The surface that the binder covered on the target, SpoIIAA-like from Lutibacter (the sequence shown may be one domain of it), was a mixed one. It combined faces of helices, stretches of strand and the loops beside them, and it offered nonpolar side chains, small hydroxyl residues, two acids, a lysine and exposed backbone. The binder was a 68-residue minibinder with three helices. Nobody measured binding here: the structures and the effects described were all computed by a structure prediction model.

Target sequence: MVSSTNKFKIYPEYNLVIELHSGTLNLTSYLNFKKKLFTHKEFKSGMNYFINLKKVNFDAPTKDIEKFADFNNQRPSFSERRKIALVTDTPSQVVSTTIYKSLLSNHNQDIEIFSTNEKALSWLITEPITQARYKEVLAEL

Starting binder sequence: QSVKLSAKQRKALKKVARIIAKLAMRKRGSDDEDDEEELVARITKDAVSAVERYPDKPEEVIKQFAKL

Predicted starting complex, target first:
Amino acid sequence: MVSSTNKFKIYPEYNLVIELHSGTLNLTSYLNFKKKLFTHKEFKSGMNYFINLKKVNFDAPTKDIEKFADFNNQRPSFSERRKIALVTDTPSQVVSTTIYKSLLSNHNQDIEIFSTNEKALSWLITEPITQARYKEVLAEL
Amino acid sequence: QSVKLSAKQRKALKKVARIIAKLAMRKRGSDDEDDEEELVARITKDAVSAVERYPDKPEEVIKQFAKL
């Protein structure tokens, strides 16, 4: 039995999706989570992603990582170019995300791995933002 | 570069990078040697960056890669 928590928050004004994950990430719960995200009224293709993996356990075998990459690789190519920040804290998280990134074939996306929320957020937000609002977003990470 | 890895450590990371590159090439249905070497180089660079995050215990990062 595998348990995980998967949450998102959308900031349409900054073209940004924040994903917060914890526990053991499994393919079924991840796909169900993405379905909810993609059908949300505020979601638009081409949004940038802040994906917080700092609380995720990556004990999954290599084939699970391949399946996550396969899901991303099979998305339609009509999406606008997007930035995806994978935010990590532990050696297993960094290794798993590095392998995942390596298995992706170019889907009009820039993927980078970060160890700090601030560096990831600064890379993702390309719209003008006040310092007060930036701190507000940072607090939700 | 902020972390200097030994020649032995870099060789170990390159071996892992080749395993990953062969996996990616198989998924693409490709056996192009130049494409594989480009992937090995890129994945090796990414693996070195992964070790930079844990400079006191690079063996733990390498061990995690070896679980492939």

In the starting model, helix 1 of the binder placed Leu23 against the target's Glu66 and Leu103, Ala24 against Leu103, and Lys27 beside Glu66 and in a salt bridge with Asp70. On helix 2, Ile43 met Ser102, Asp46 paired with Lys101, and Arg53 lay along Val94, Ile113 and Phe114 while hydrogen-bonding to the backbone of Ile113. Tyr54, in the next loop, touched Thr90 and Pro91 and bonded to the backbone of Asp89 and Thr90. On helix 3, Gln64 contacted Pro91, Ser92 and Val95, and Phe65 contacted Val95 and Thr98. The C-terminal Leu68 reached Ile99. This design was the first current lead.

The R53W/F65K variant was predicted to bind far more weakly than the current lead, which was kept. Arg53 had touched Val94, Ile113 and Phe114, and Phe65 had touched Val95 and Thr98. The model did not settle on a reliable placement for the variant, so its new contacts could not be read. A charged lysine probably suited the nonpolar Val95 poorly, but the two swaps were not separated.

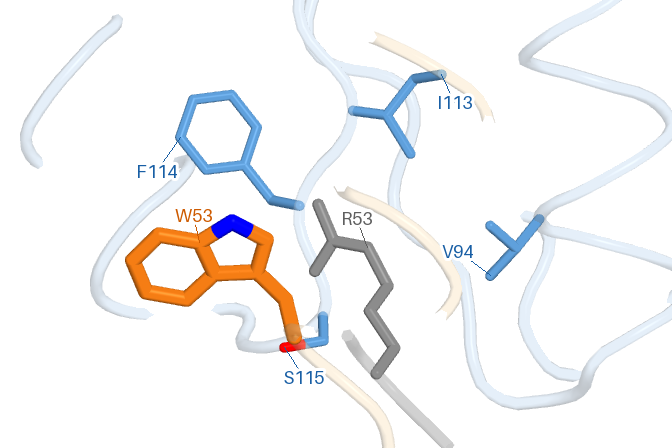
Close-up of R53W, laid onto the earlier design's pose, with the old side chain gray, the new one orange and target residues Val94, Ile113, Phe114 and Ser115 blue. Here and below, any dashes link polar atoms that lie close in one sampled model; a bond that most other predictions lack is treated as absent in the text.

The I20L/L23I variant was predicted to bind far more tightly, and it became the current lead. Ile20, on helix 1, had made only marginal contact with the target; Leu20 rested against Ile99 and Ser102. Ile23 kept Leu103 but gave up Glu66, with which Lys27 now formed a salt bridge. The fuller contact at position 20 may have helped, though the swaps came as a pair.

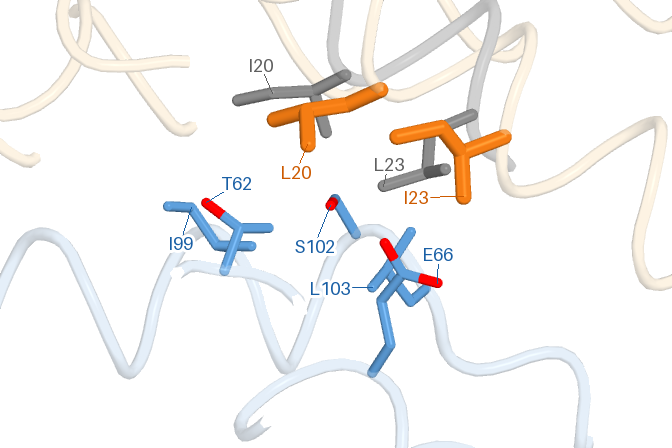
Close-up of I20L and L23I with target residues Thr62, Glu66, Ile99, Ser102 and Leu103.

The L20F/R28S variant ranked far lower than the current lead and was dropped. Phe20 reached Thr62, Ile99 and Leu103 but lost Ser102. Arg28, also on helix 1, had touched Ser105, and the short Ser28 held no lasting contact. Tyr54 also lost its hydrogen bond to the backbone of Thr90. The bulkier ring may have fitted less well, but the loss of Arg28 could equally have mattered.

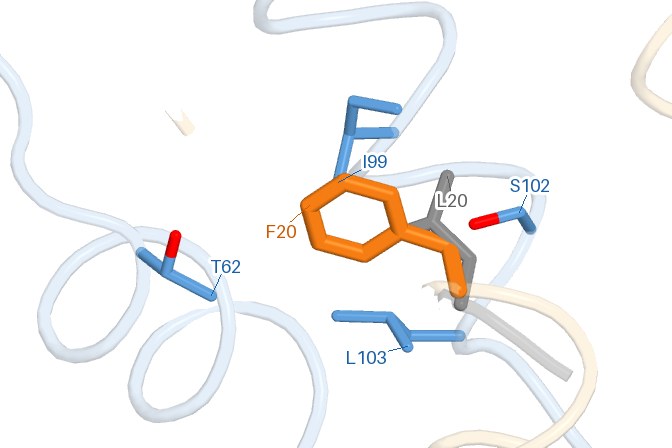
Close-up of L20F with target residues Thr62, Ile99, Ser102 and Leu103.

The A50R/F65R variant was predicted to destabilize the complex severely, so the current lead stood. Ala50, on helix 2, had touched Val94, while Phe65 had covered Val95, Thr98 and Ile99. No dependable pose emerged for either arginine. Placing two long, charged side chains where small or nonpolar ones had sat is a likely reason, without showing which did the harm.

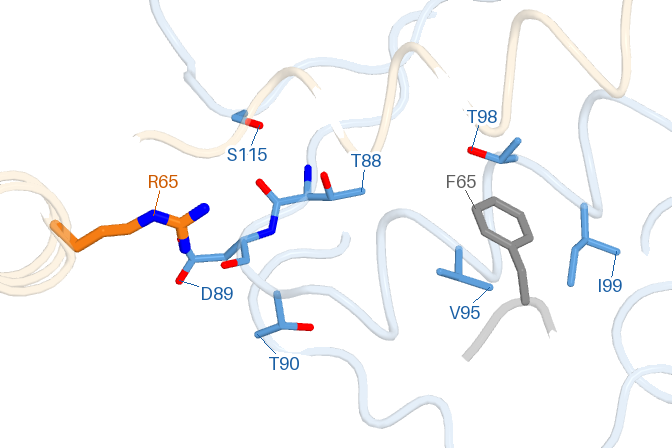
Close-up of F65R, laid onto the earlier design's pose, with target residues Thr88, Asp89, Thr90, Val95, Thr98, Ile99 and Ser115.

The K14E/Y54F variant was expected to enhance affinity, by a plain margin, and replaced the current lead. Position 14, on helix 1, met no target residue before or after. Phe54 kept Tyr54's contacts with Asp89, Thr90, Pro91 and Val94 but gave up the hydrogen bonds to the backbone of Asp89 and Thr90. Arg53, meanwhile, moved from Ile113 to hydrogen bonds with Thr88, both side chain and backbone. Phenylalanine's less polar ring may suit Pro91 and Val94, but K14E cannot be excluded as a contributor.

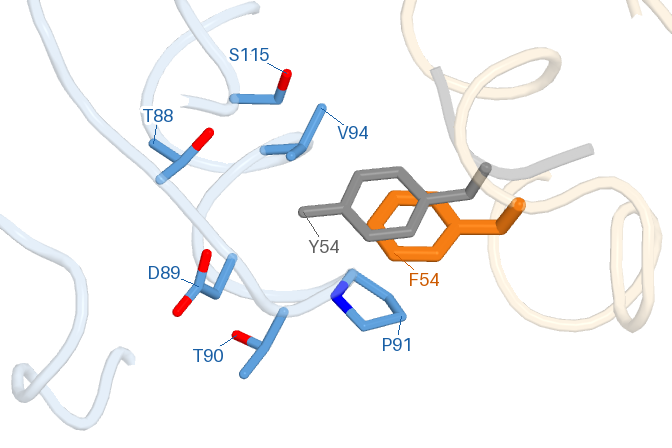
Close-up of Y54F with target residues Thr88, Asp89, Thr90, Pro91, Val94 and Ser115.

The L20N/K57Y variant was predicted to bind far more weakly, and the current lead was retained. Leu20 had rested on Ile99 and Ser102, and Lys57, in the loop before helix 3, on Pro91. The variant's pose was too uncertain to show what replaced these contacts. Polar asparagine was probably a poor match for Ile99, though K57Y may have contributed.

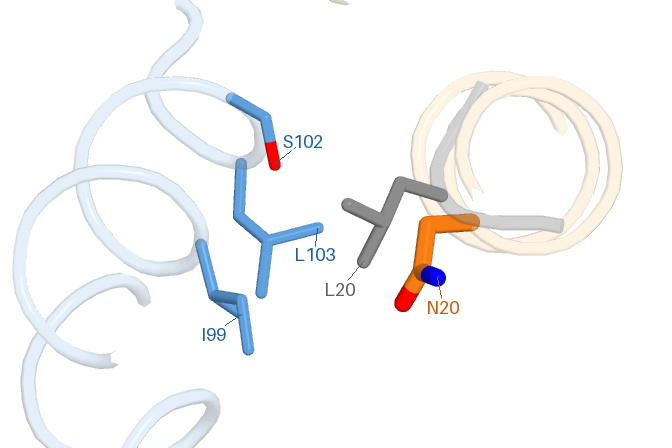
Close-up of L20N, laid onto the earlier design's pose, with target residues Ile99, Ser102 and Leu103.

The I43V/R53D variant ranked far below the current lead and was not carried forward. Val43 still touched Ser102. Arg53 had bonded to Thr88 and lain against Val94 and Ser115; Asp53 kept only a marginal contact with Val94. Aspartate is shorter and carries the opposite charge, which probably explains the lost contacts. New contacts from Asp46 to Lys101 and from Glu60 to Pro91 did not make up the difference.

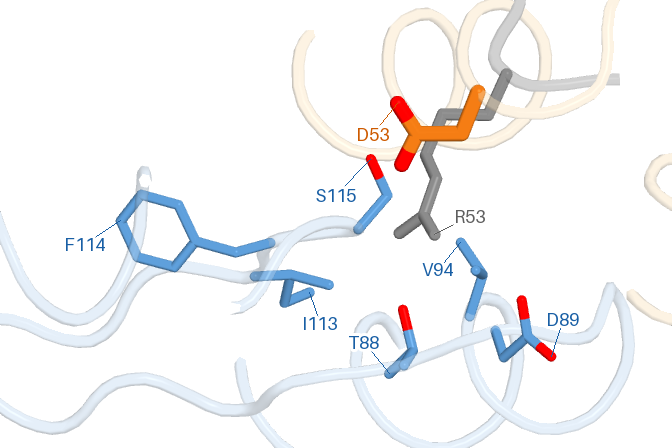
Close-up of R53D with target residues Thr88, Asp89, Val94, Ile113, Phe114 and Ser115.

The R53Y/F65L variant was expected to reduce affinity greatly, leaving the current lead in place. Tyr53 was well engaged, touching Val94, Ile113, Phe114 and Ser115 and bonding to the backbone of Ile113, but the bonds to Thr88 were gone. Leu65 kept Val95 and lost Thr98 and Ile99. Leucine's smaller, non-aromatic side chain may have covered too little, although R53Y could also have been costly.

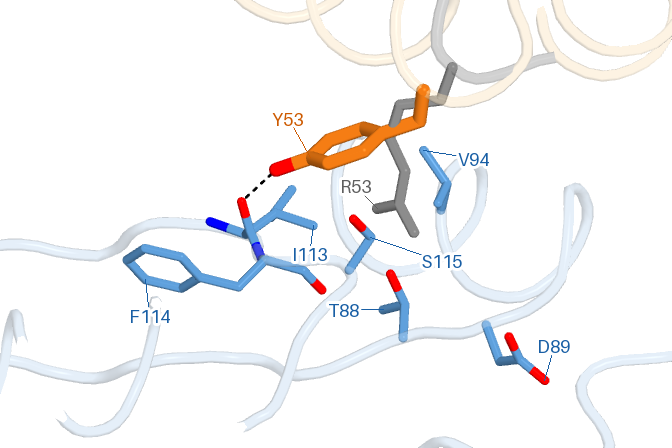
Close-up of R53Y with target residues Thr88, Asp89, Val94, Ile113, Phe114 and Ser115.

The R53N/F65W variant was predicted to destabilize the complex by a large margin and was set aside. Trp65 held all three of Phe65's contacts, Val95, Thr98 and Ile99. Asn53 lost the bonds to Thr88, and only its backbone bonded to Ser115. Asparagine's shorter, uncharged side chain is a plausible cause, but contacts made by Leu20, Ala24 and Lys57 disappeared too.

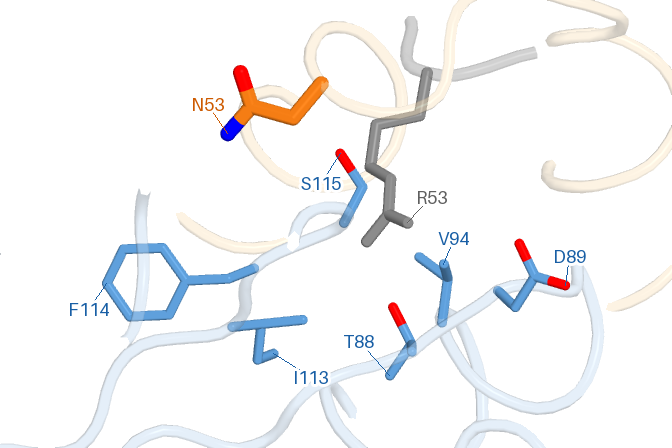
Close-up of R53N with target residues Thr88, Asp89, Val94, Ile113, Phe114 and Ser115.

The A47R/F65W variant also ranked far lower than the current lead, which did not change. This time Trp65 kept Val95 alone. Arg47, on helix 2, made only glancing contact with Thr98 and Ile99, little more than Ala47 had made with Thr98, and Ala24 lost Leu103. Added bulk at both positions may have disturbed the fit; the variant did not show which swap was responsible.

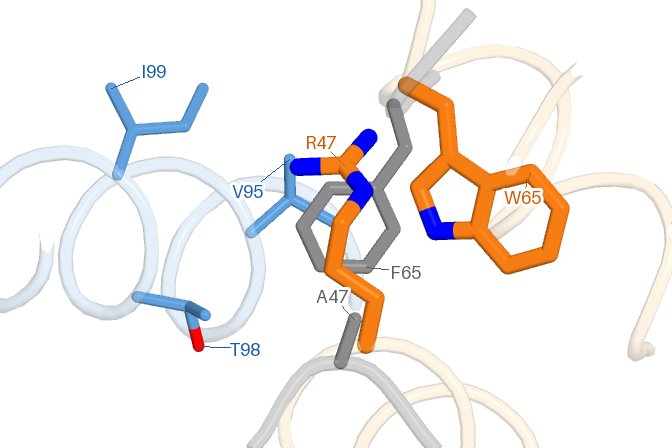
Close-up of F65W and A47R with target residues Val95, Thr98 and Ile99.

The A24V/F65T variant was predicted to bind far more weakly, so the current lead remained. Ala24 had touched Leu103, and Phe65 had touched Val95, Thr98 and Ile99. The variant's placement was unreliable, leaving no new contacts to interpret. Threonine is smaller and more polar than phenylalanine, a likely handicap beside Val95 and Ile99, but A24V was not tested separately.

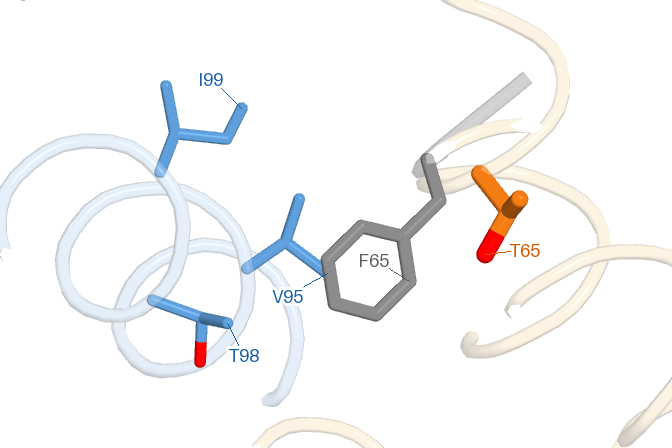
Close-up of F65T with target residues Val95, Thr98 and Ile99.

The S6T/Q64L variant was predicted to bind about as well as the current lead, and the lead was kept. Position 6, in the loop ahead of helix 1, had no lasting target contact with either residue. Leu64 touched the same Pro91, Ser92 and Val95 as Gln64 but lost the hydrogen bond to the backbone of Ser92. Nonpolar contact may have offset that loss.

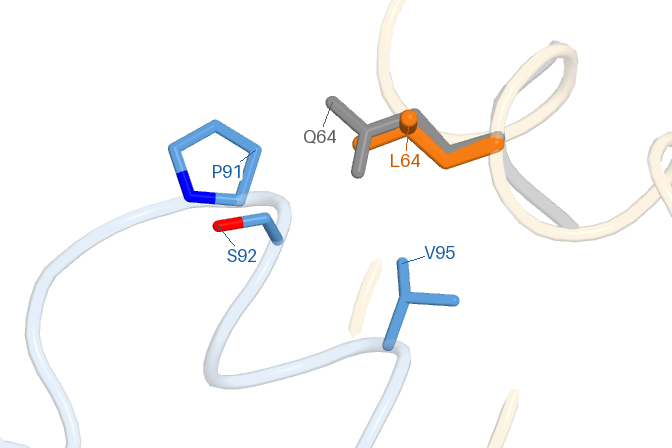
Close-up of Q64L with target residues Pro91, Ser92 and Val95.

The R53T/F65L variant was predicted to destabilize the complex strongly and was not adopted. Thr53 lost the bonds to Thr88 and the contact with Val94, keeping a hydrogen bond from its backbone to Ser115. Leu65 held Val95 and Ile99 but not Thr98, and Gln64 came away from Pro91 and Ser92. Threonine is probably too short to replace arginine here, with F65L a possible second cause.

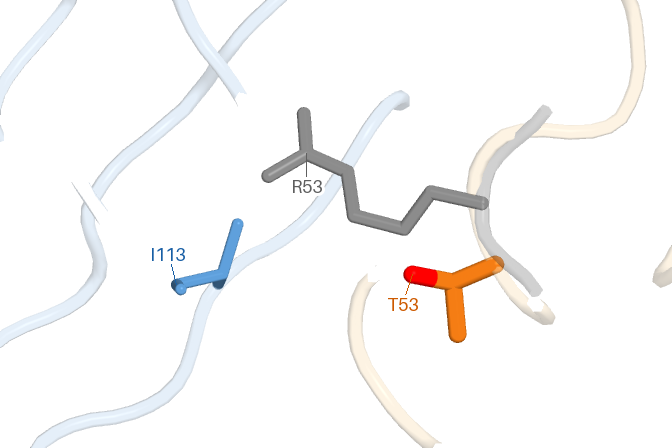
Close-up of R53T, with the old binder laid onto the new pose, and target residue Ile113.

The I23R/E60F variant ranked level with the current lead, which stayed in place. Ile23 had touched Leu103; Arg23 instead formed a salt bridge with Glu66, a natural pairing of opposite charges. On helix 3, Phe60 rested on Pro91, where Glu60 had made slight contact. Ala24, Lys57 and Gln64 each lost a contact, so gains and losses may have balanced.

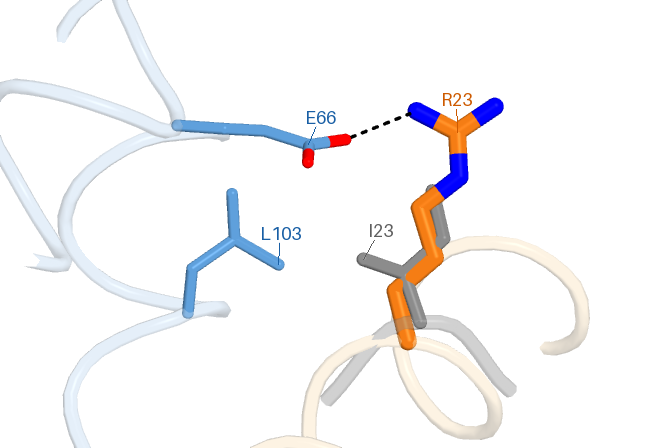
Close-up of I23R with target residues Glu66 and Leu103.

The A47V/A50T variant was expected to reduce affinity greatly, and the current lead held. Val47 made firmer contact with Thr98, and Thr50 stayed marginal to Val94, Thr98 and Ile113. Yet Arg53 lost its bonds to Thr88 and its contact with Val94. Larger side chains at these alanine positions may have shifted helix 2, though either could have done so.

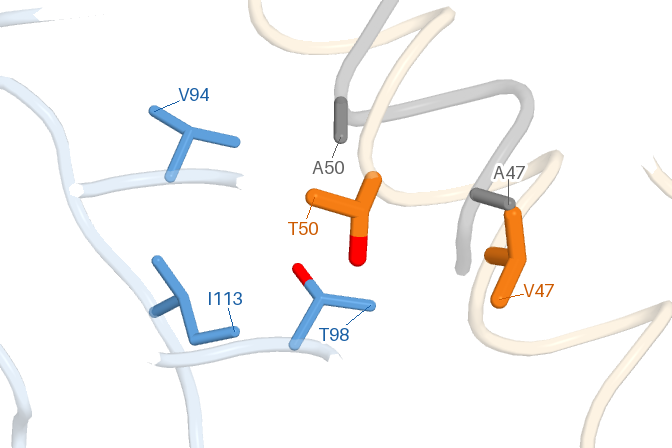
Close-up of A50T and A47V with target residues Val94, Thr98 and Ile113.

The E60D/F65P variant was predicted to bind far more weakly and was discarded in favor of the current lead. Glu60 had only grazed Pro91, while Phe65 had covered Val95, Thr98 and Ile99. No trustworthy pose was obtained. Proline lacks phenylalanine's aromatic ring and fits poorly within helices, so F65P is the likelier culprit, but this was not isolated.

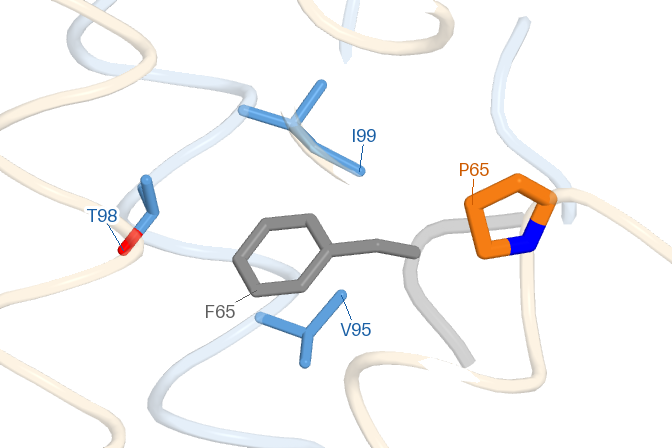
Close-up of F65P, laid onto the earlier design's pose, with target residues Val95, Thr98 and Ile99.

The F54L/V61I variant was predicted to bind more weakly, by a plain rather than a large margin, and the current lead was kept. Leu54 touched the same four residues as Phe54, and Ile61, on helix 3, added Val94 and Val95 to Pro91. Arg53, however, left Thr88 for Ile113. The loss of the aromatic ring may have mattered; the contacts at positions 54 and 61 alone did not explain the drop.

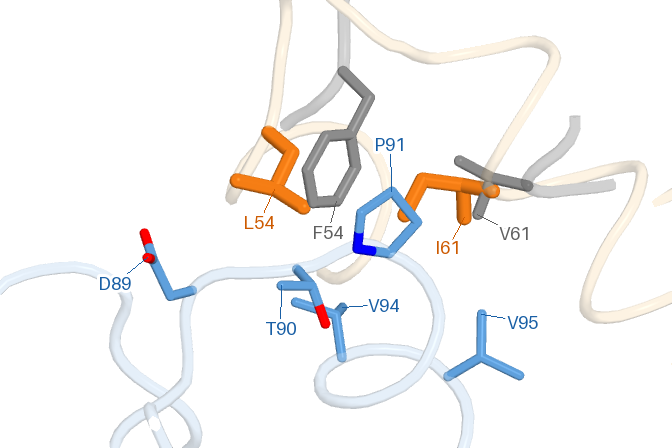
Close-up of F54L and V61I with target residues Asp89, Thr90, Pro91, Val94 and Val95.

The best design overall was therefore the K14E/Y54F variant, which also carried I20L/L23I and was predicted to bind far more tightly than the starting design.

Best binder sequence: QSVKLSAKQRKALEKVARILAKIAMRKRGSDDEDDEEELVARITKDAVSAVERFPDKPEEVIKQFAKL

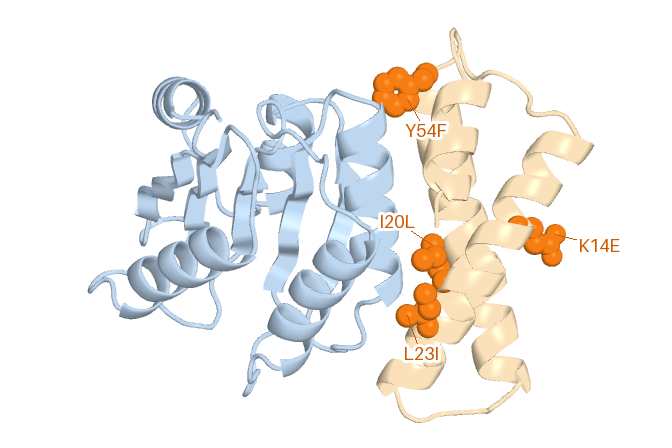
The whole complex, with the target pale blue, the binder pale orange and the side chains that differ from the starting design shown as orange spheres.

Taken together, the predictions favored a binder that met this target with nonpolar side chains at its centers of contact and a few well-placed polar ones. Position 65 favored phenylalanine against Val95, Thr98 and Ile99: charged, smaller, proline and tryptophan replacements all came with large losses, though always beside another swap. Position 53 favored arginine, which could bond to Thr88; Trp, Asp, Tyr, Asn and Thr all fared far worse, again never alone. Position 20 favored leucine against Ile99 and Ser102, and position 54 favored phenylalanine near Pro91 and Val94, with the same caution about paired swaps. Small alanines were favored at 47 and 50, since enlarging both was costly with no other change present. Positions 23 and 64 appeared more forgiving, accepting Ile or Arg and Gln or Leu within variants that ranked level. Lys27 and Asp46 offered charges that matched the target's Asp70 and Lys101, but neither was varied. The predictions advised against charge at position 65, short side chains at 53, and added bulk along helix 2 where it faces Val94 and Thr98.